Mutations in a minibinder against ribonuclease VapC

The target was ribonuclease VapC from Gammaproteobacteria.

Target sequence: MKVAVDSSILVAALLPHEDGHQACVALLEQSSHVTAWPHVMSETFSSLTGGRHGWRAKPNQASQLIDDLLPQLSFTELTATDMSAALREAHLVGVRGGAIYDYLHLVAAKKAGAEAFYTLNSRHFAAVARAGDPHILSPESSL

Starting binder sequence: GSARVRRLLDEAGFNLLSGEDYAFAVDALSEFMPVIDRTPNEQFDLYFEFYKKYKGKERKVLDRVFALFSRVAQEERERNQ

Predicted structure:
Amino acid sequence: MKVAVDSSILVAALLPHEDGHQACVALLEQSSHVTAWPHVMSETFSSLTGGRHGWRAKPNQASQLIDDLLPQLSFTELTATDMSAALREAHLVGVRGGAIYDYLHLVAAKKAGAEAFYTLNSRHFAAVARAGDPHILSPESSL
Amino acid sequence: GSARVRRLLDEAGFNLLSGEDYAFAVDALSEFMPVIDRTPNEQFDLYFEFYKKYKGKERKVLDRVFALFSRVAQEERERNQ
């Protein structure tokens, strides 16, 4: 079974004191096949180094943390053709501004054939989901 | 001291671990407690040195210890405001 994840899963898995840490670690360890759109790495780096949690990782700490996750992931690329096609249809779900990245995560998850897309931000992804996209789940709801 | 470390761990359920894992938890928390009054960034820097050194089962215990430490540190900051 293939599942997809966004950066919220990765950030929580890397930060022991974050809400959802244990559930995200369990998701990554127990799933037989976890895929992500490679943009997830940039989003994870941005989140770790940006200082949003009363602290921030140094850039080299963030890159090492991300490197340690890579063996648990596969990646699903979007080509320029994939992205162009997805952008032509974005209006059908009302995507604007920064929501485009959440939408593209779901595009990649569907391209990969993922059965579920796991996130800690399920409402954000539900707002940009298309008919036929993977089921959007929280790791805690899968217990 | 050592008594405080063990009390914190026991109250957080670490006494259910194997003796080897409990000893590791005692050692780790004992290393973190001296920096409890430092900034969150300084505390994370120390955690990260342990993170790099320990893998697998020990890292899982380390992460639980750091989560406990971070909660205690935050509670002390709030009391001292």

All structures and effects described here came from computation, and none was measured by experiment.

The first variant, F48L, was predicted to weaken binding. In the binder's third helix, Phe48 had rested against Gln61, Gln64 and Leu65 of a target helix. Leucine lost Gln64, and the binder's salt bridges to target Lys58 and Asp68 also disappeared. The smaller side chain probably covered too little of this surface. The starting design remained the parent sequence, the best so far and the basis for the next mutation.

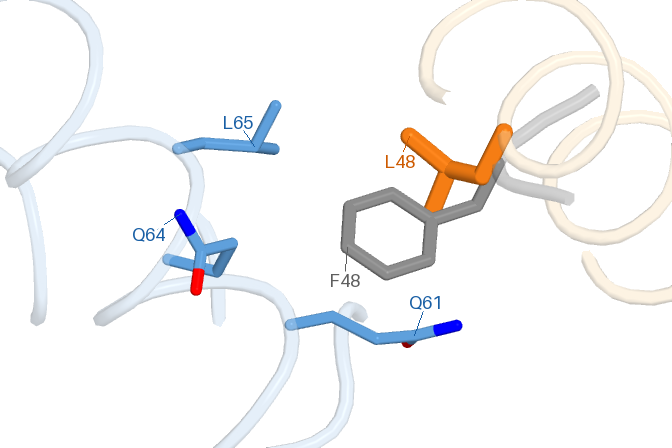
F48L beside target Gln61, Gln64 and Leu65, with the old side chain in gray, the new one in orange and the target's residues in blue. These views use one predicted model apiece and draw its polar contacts as dashes; the text counts only contacts that most of the models share.

Y51R, one turn along the same helix, was predicted to strengthen binding. Tyrosine had packed against target Leu65 and formed a hydrogen bond with target Asp68. Arginine preserved the packing and made a salt bridge instead, which likely suited the negative carboxylate better than a neutral hydroxyl had. Although binder Phe44 lost touch with target Gln61, this variant became the parent sequence.

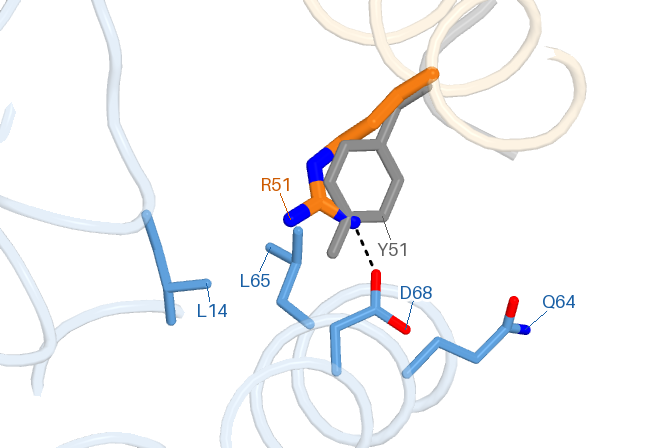
Y51R with target Leu14, Gln64, Leu65 and Asp68.

D63N, in the binder's fourth helix, left predicted binding essentially unchanged. Aspartate and asparagine, which are similar in size, both lay against Pro16 in a target loop, suggesting that this contact did not need a charge. The mutation was not retained.

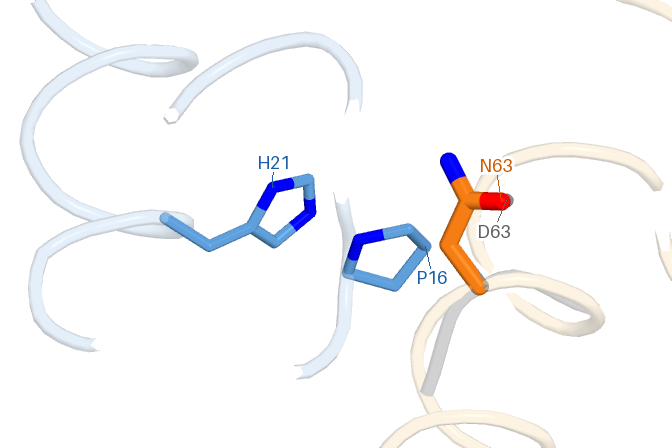
D63N near target Pro16 and His21.

For N41Y/F44E, the prediction was much weaker binding, and no reliable complex emerged. In the parent sequence, Asn41 had touched target Trp55 and hydrogen-bonded to the backbone of target Arg56, while Phe44 had packed against target Leu15 and Trp55. A charge beside these nonpolar residues or a bulky ring at the backbone contact could each have been harmful. The effects could not be separated, and neither mutation was kept.

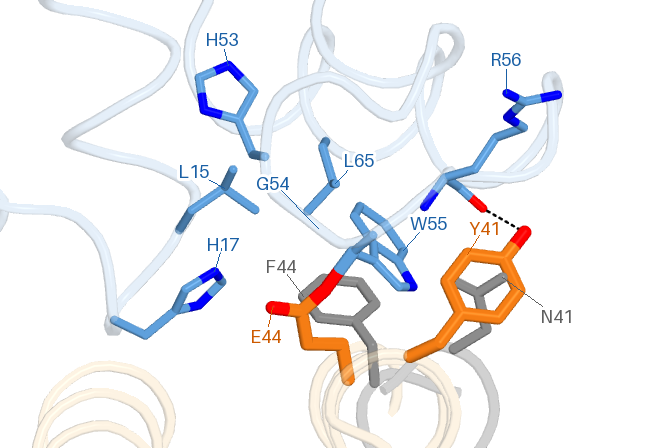
N41Y/F44E among target Leu15, His17, Trp55, Arg56 and Leu65.

D63F was also predicted to weaken binding greatly and was discarded. The binder could no longer be placed on the target with confidence. Since both aspartate and asparagine had fitted against target Pro16, the site may have been too cramped or too polar for a phenyl ring.

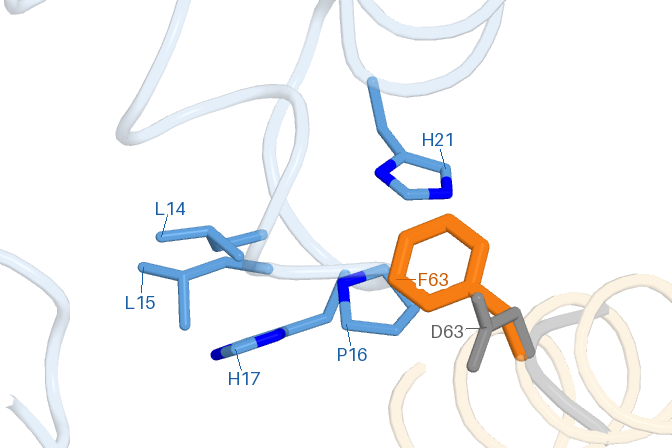
D63F, laid onto the parent's pose, with target Leu14, Leu15, Pro16, His17 and His21.

With R51K, predicted binding weakened sharply. Lysine only grazed target Leu65 and Asp68, where arginine had packed and formed a salt bridge. Positive charge alone was apparently insufficient. Arginine and the original tyrosine both end in a broad, flat group, which may have helped them engage the two residues at once. Arg51 stayed in the binder.

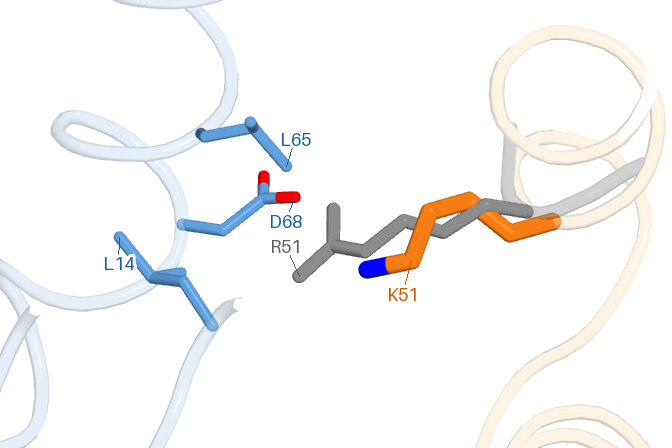
R51K beside target Leu14, Leu65 and Asp68.

F44Y was predicted to weaken binding. Tyrosine retained phenylalanine's contacts with target Leu15 and Trp55, reached target Pro16, and hydrogen-bonded to target His17. However, binder Asp45 gave up its salt bridge to target Lys58 and its hydrogen bond to target Gln61, bonding to Trp55 instead. Satisfying the new hydroxyl may have cost more in neighboring interactions than it returned, and the mutation was dropped.

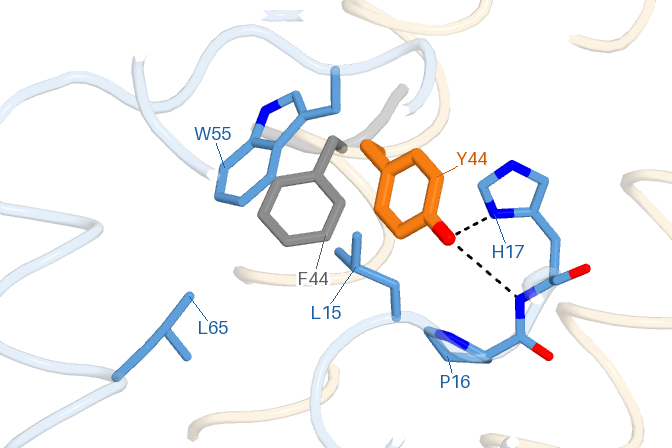
F44Y with target Leu15, Pro16, His17, Trp55 and Leu65.

At the same position, F44W was predicted to strengthen binding. Tryptophan extended the packing from target Leu15 and Trp55 to His17 and Leu65, and it hydrogen-bonded to target Gln61. Binder Phe66 also came against His17. The larger indole probably filled the space between the target's loops and helix while offering a well-placed donor, without costing binder Asp45 its partners. This variant became the parent sequence.

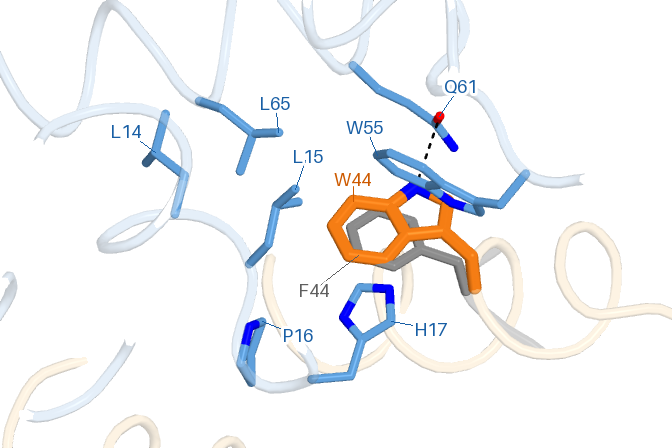
F44W surrounded by target Leu15, His17, Trp55, Gln61 and Leu65.

W44V/R51L gave a large predicted weakening of binding, with no dependable bound structure. Valine lacks the breadth and the donor of the indole, and leucine cannot form a salt bridge with target Asp68. Either loss could have mattered, and the parent sequence stood.

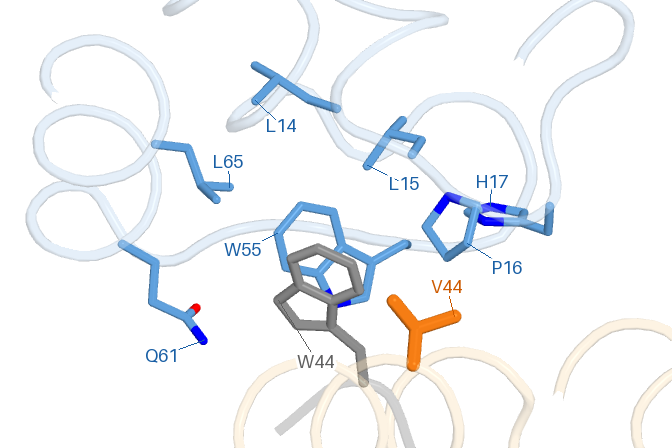
The W44V mutation of this variant, with target Leu15, His17, Trp55, Gln61 and Leu65.

The variant D63N/S70R was predicted to weaken binding. In the binder's fourth helix, Ser70 had only brushed target His17. Arg70 lay against target Pro16, from which binder Asn63 and Tyr47 withdrew, and binder Trp44 lost its hydrogen bond to target Gln61. Because D63N had been neutral in an earlier parent, crowding by the long arginine was a plausible cause, although S70R was never tried alone. The pair was not adopted.

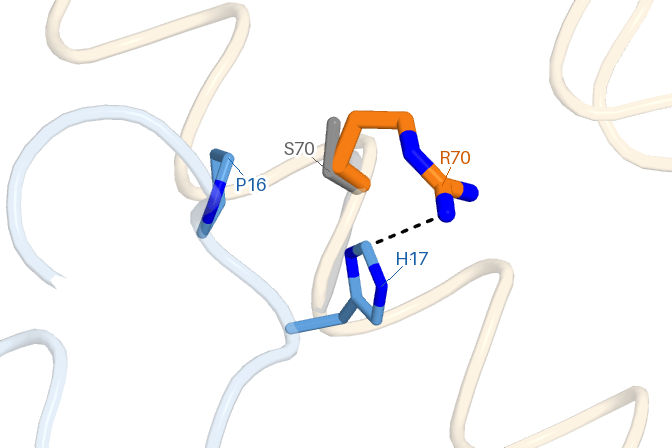
The S70R mutation near target Pro16 and His17, with the old binder laid onto the new pose.

Binding was predicted to be far weaker with W44V/R51S, which was likewise set aside. Of the tryptophan's partners, valine reached only target Trp55, and serine made no lasting contact in place of the arginine. The binder shifted, and its Asp45 separated from target Lys58. Shortening both side chains seemed to remove much of what had held the third helix in position.

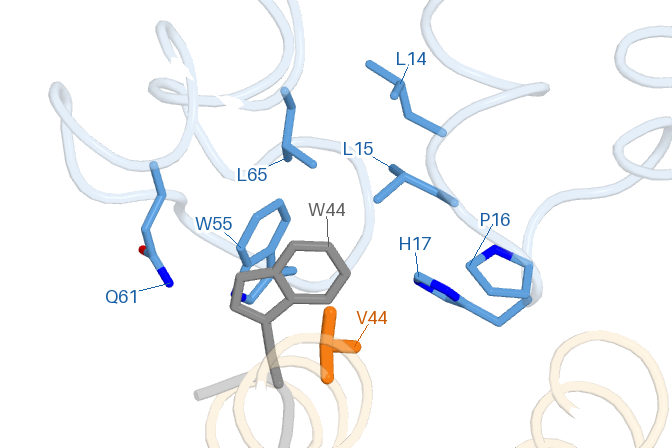
The W44V mutation of this variant, with target Leu15, Pro16, His17, Trp55, Gln61 and Leu65.

K60A/A67V, both in the fourth helix, was predicted to strengthen binding. Ala60 gave up the lysine's salt bridge to target Glu29, while Val67 packed against target Pro16 and His17, where alanine had scarcely reached Pro16. Elsewhere, binder Lys55 paired with target Asp68, binder Asp63 hydrogen-bonded to target His21, and binder Trp44 traded target His17 for Ala57. Closer packing on the loop was a plausible benefit, but neither mutation could be credited individually. Both entered the parent sequence.

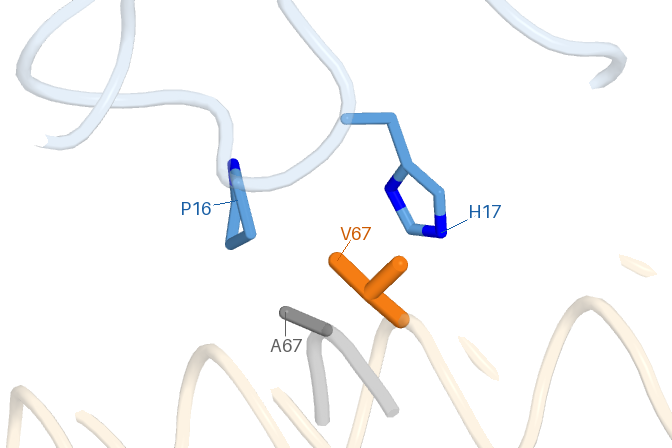
The A67V mutation against target Pro16 and His17.

F48I/S70A was predicted to weaken binding severely. Of the ring's partners, isoleucine kept only target Leu65. Alanine lost the packing and hydrogen bond that Ser70 made with target His17 in this parent, and binder Asn41 detached from target Trp55 and Arg56. The result was consistent with a need for breadth at position 48, though the missing hydroxyl may have contributed. Neither mutation was carried forward.

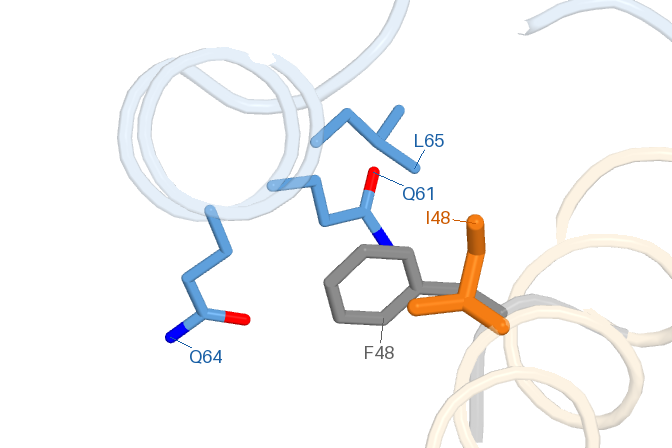
The F48I mutation facing target Gln61, Gln64 and Leu65.

Weaker binding was predicted for F48Y/R59K, and the parent sequence was kept. Tyr48 exchanged target Gln64 for Trp55, and Lys59 did not maintain the arginine's salt bridge to target Asp68. Binder Trp44 also lost its hold on target Ala57, Gln61 and Leu65. As at position 51, lysine appeared to be a poor substitute near Asp68, but its effect was not isolated from that of the tyrosine.

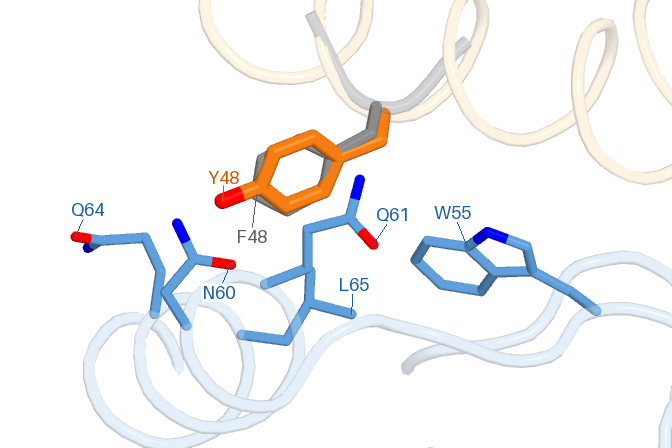
The F48Y mutation with target Trp55, Asn60, Gln61, Gln64 and Leu65.

F66T weakened predicted binding substantially and was not kept. Phenylalanine had packed against target His17, whereas threonine found no stable partner. Binder Trp44 again parted from target Ala57, Gln61 and Leu65. The effect was large for so modest a direct contact, so the ring may also have supported the binder's own helices.

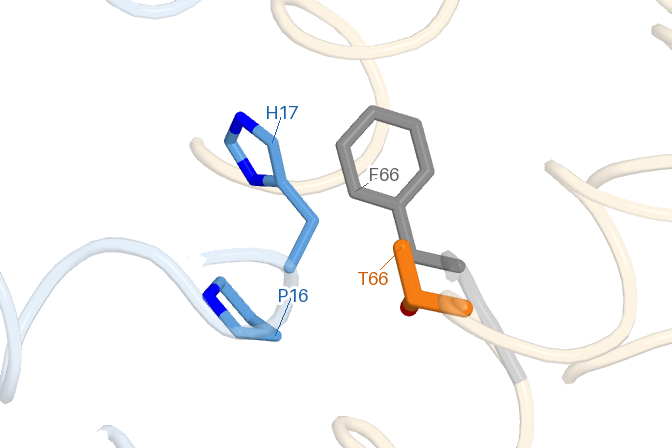
F66T near target Pro16 and His17.

R51A was predicted to weaken binding greatly and was also discarded. Alanine engaged neither target Leu65 nor Asp68. The binder moved, with its Trp44 leaving target Ala57, Gln61 and Leu65 for Pro16 and His17. This single mutation suggested that the arginine helped set the position of the whole binder.

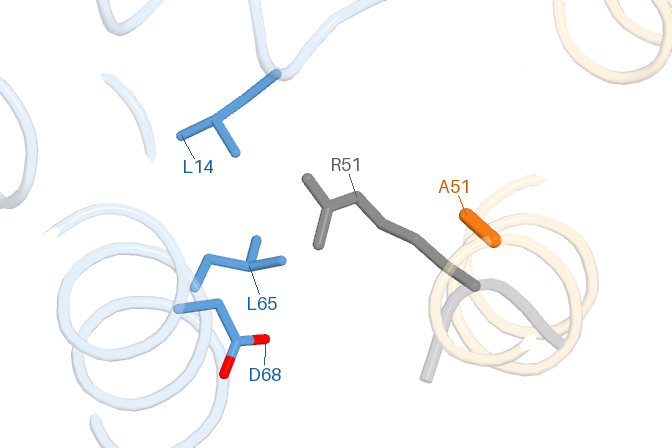
R51A with target Leu14, Leu65 and Asp68.

The best design overall carried F44W/Y51R/K60A/A67V. Its modelled interface was a confident one, and it was predicted to bind far more strongly than the starting design.

Final binder sequence: GSARVRRLLDEAGFNLLSGEDYAFAVDALSEFMPVIDRTPNEQWDLYFEFRKKYKGKERAVLDRVFVLFSRVAQEERERNQ

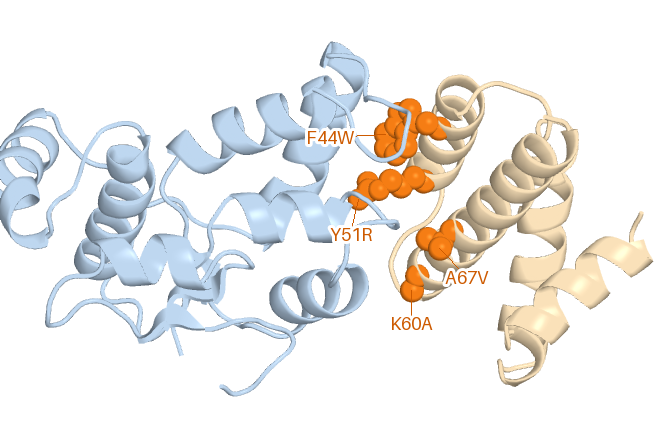
The final complex, with the target in pale blue, the binder in pale orange and the mutated side chains as orange spheres.

For this target, the predictions favored a binder anchored by large side chains on its third helix. These were tryptophan at 44, among target Leu15, Trp55, Gln61 and Leu65; phenylalanine at 48, across target Gln61, Gln64 and Leu65; and arginine at 51, spanning target Leu65 and Asp68. Binder Asn41 and Asp45 supplied polar links to target Arg56, Lys58 and Gln61, while binder Lys55 and Arg59 added positive charge around Asp68.

Against the target's Pro16 and His17 loop, the favored binder had phenylalanine at 66 and compact residues nearby: aspartate or asparagine at 63, serine at 70, and valine at 67, the last tested only together with alanine at 60. The predictions argued against shrinking the side chains at 44, 48, 51 or 66, and against tyrosine at 44, lysine at 51 or a bulky ring at 63.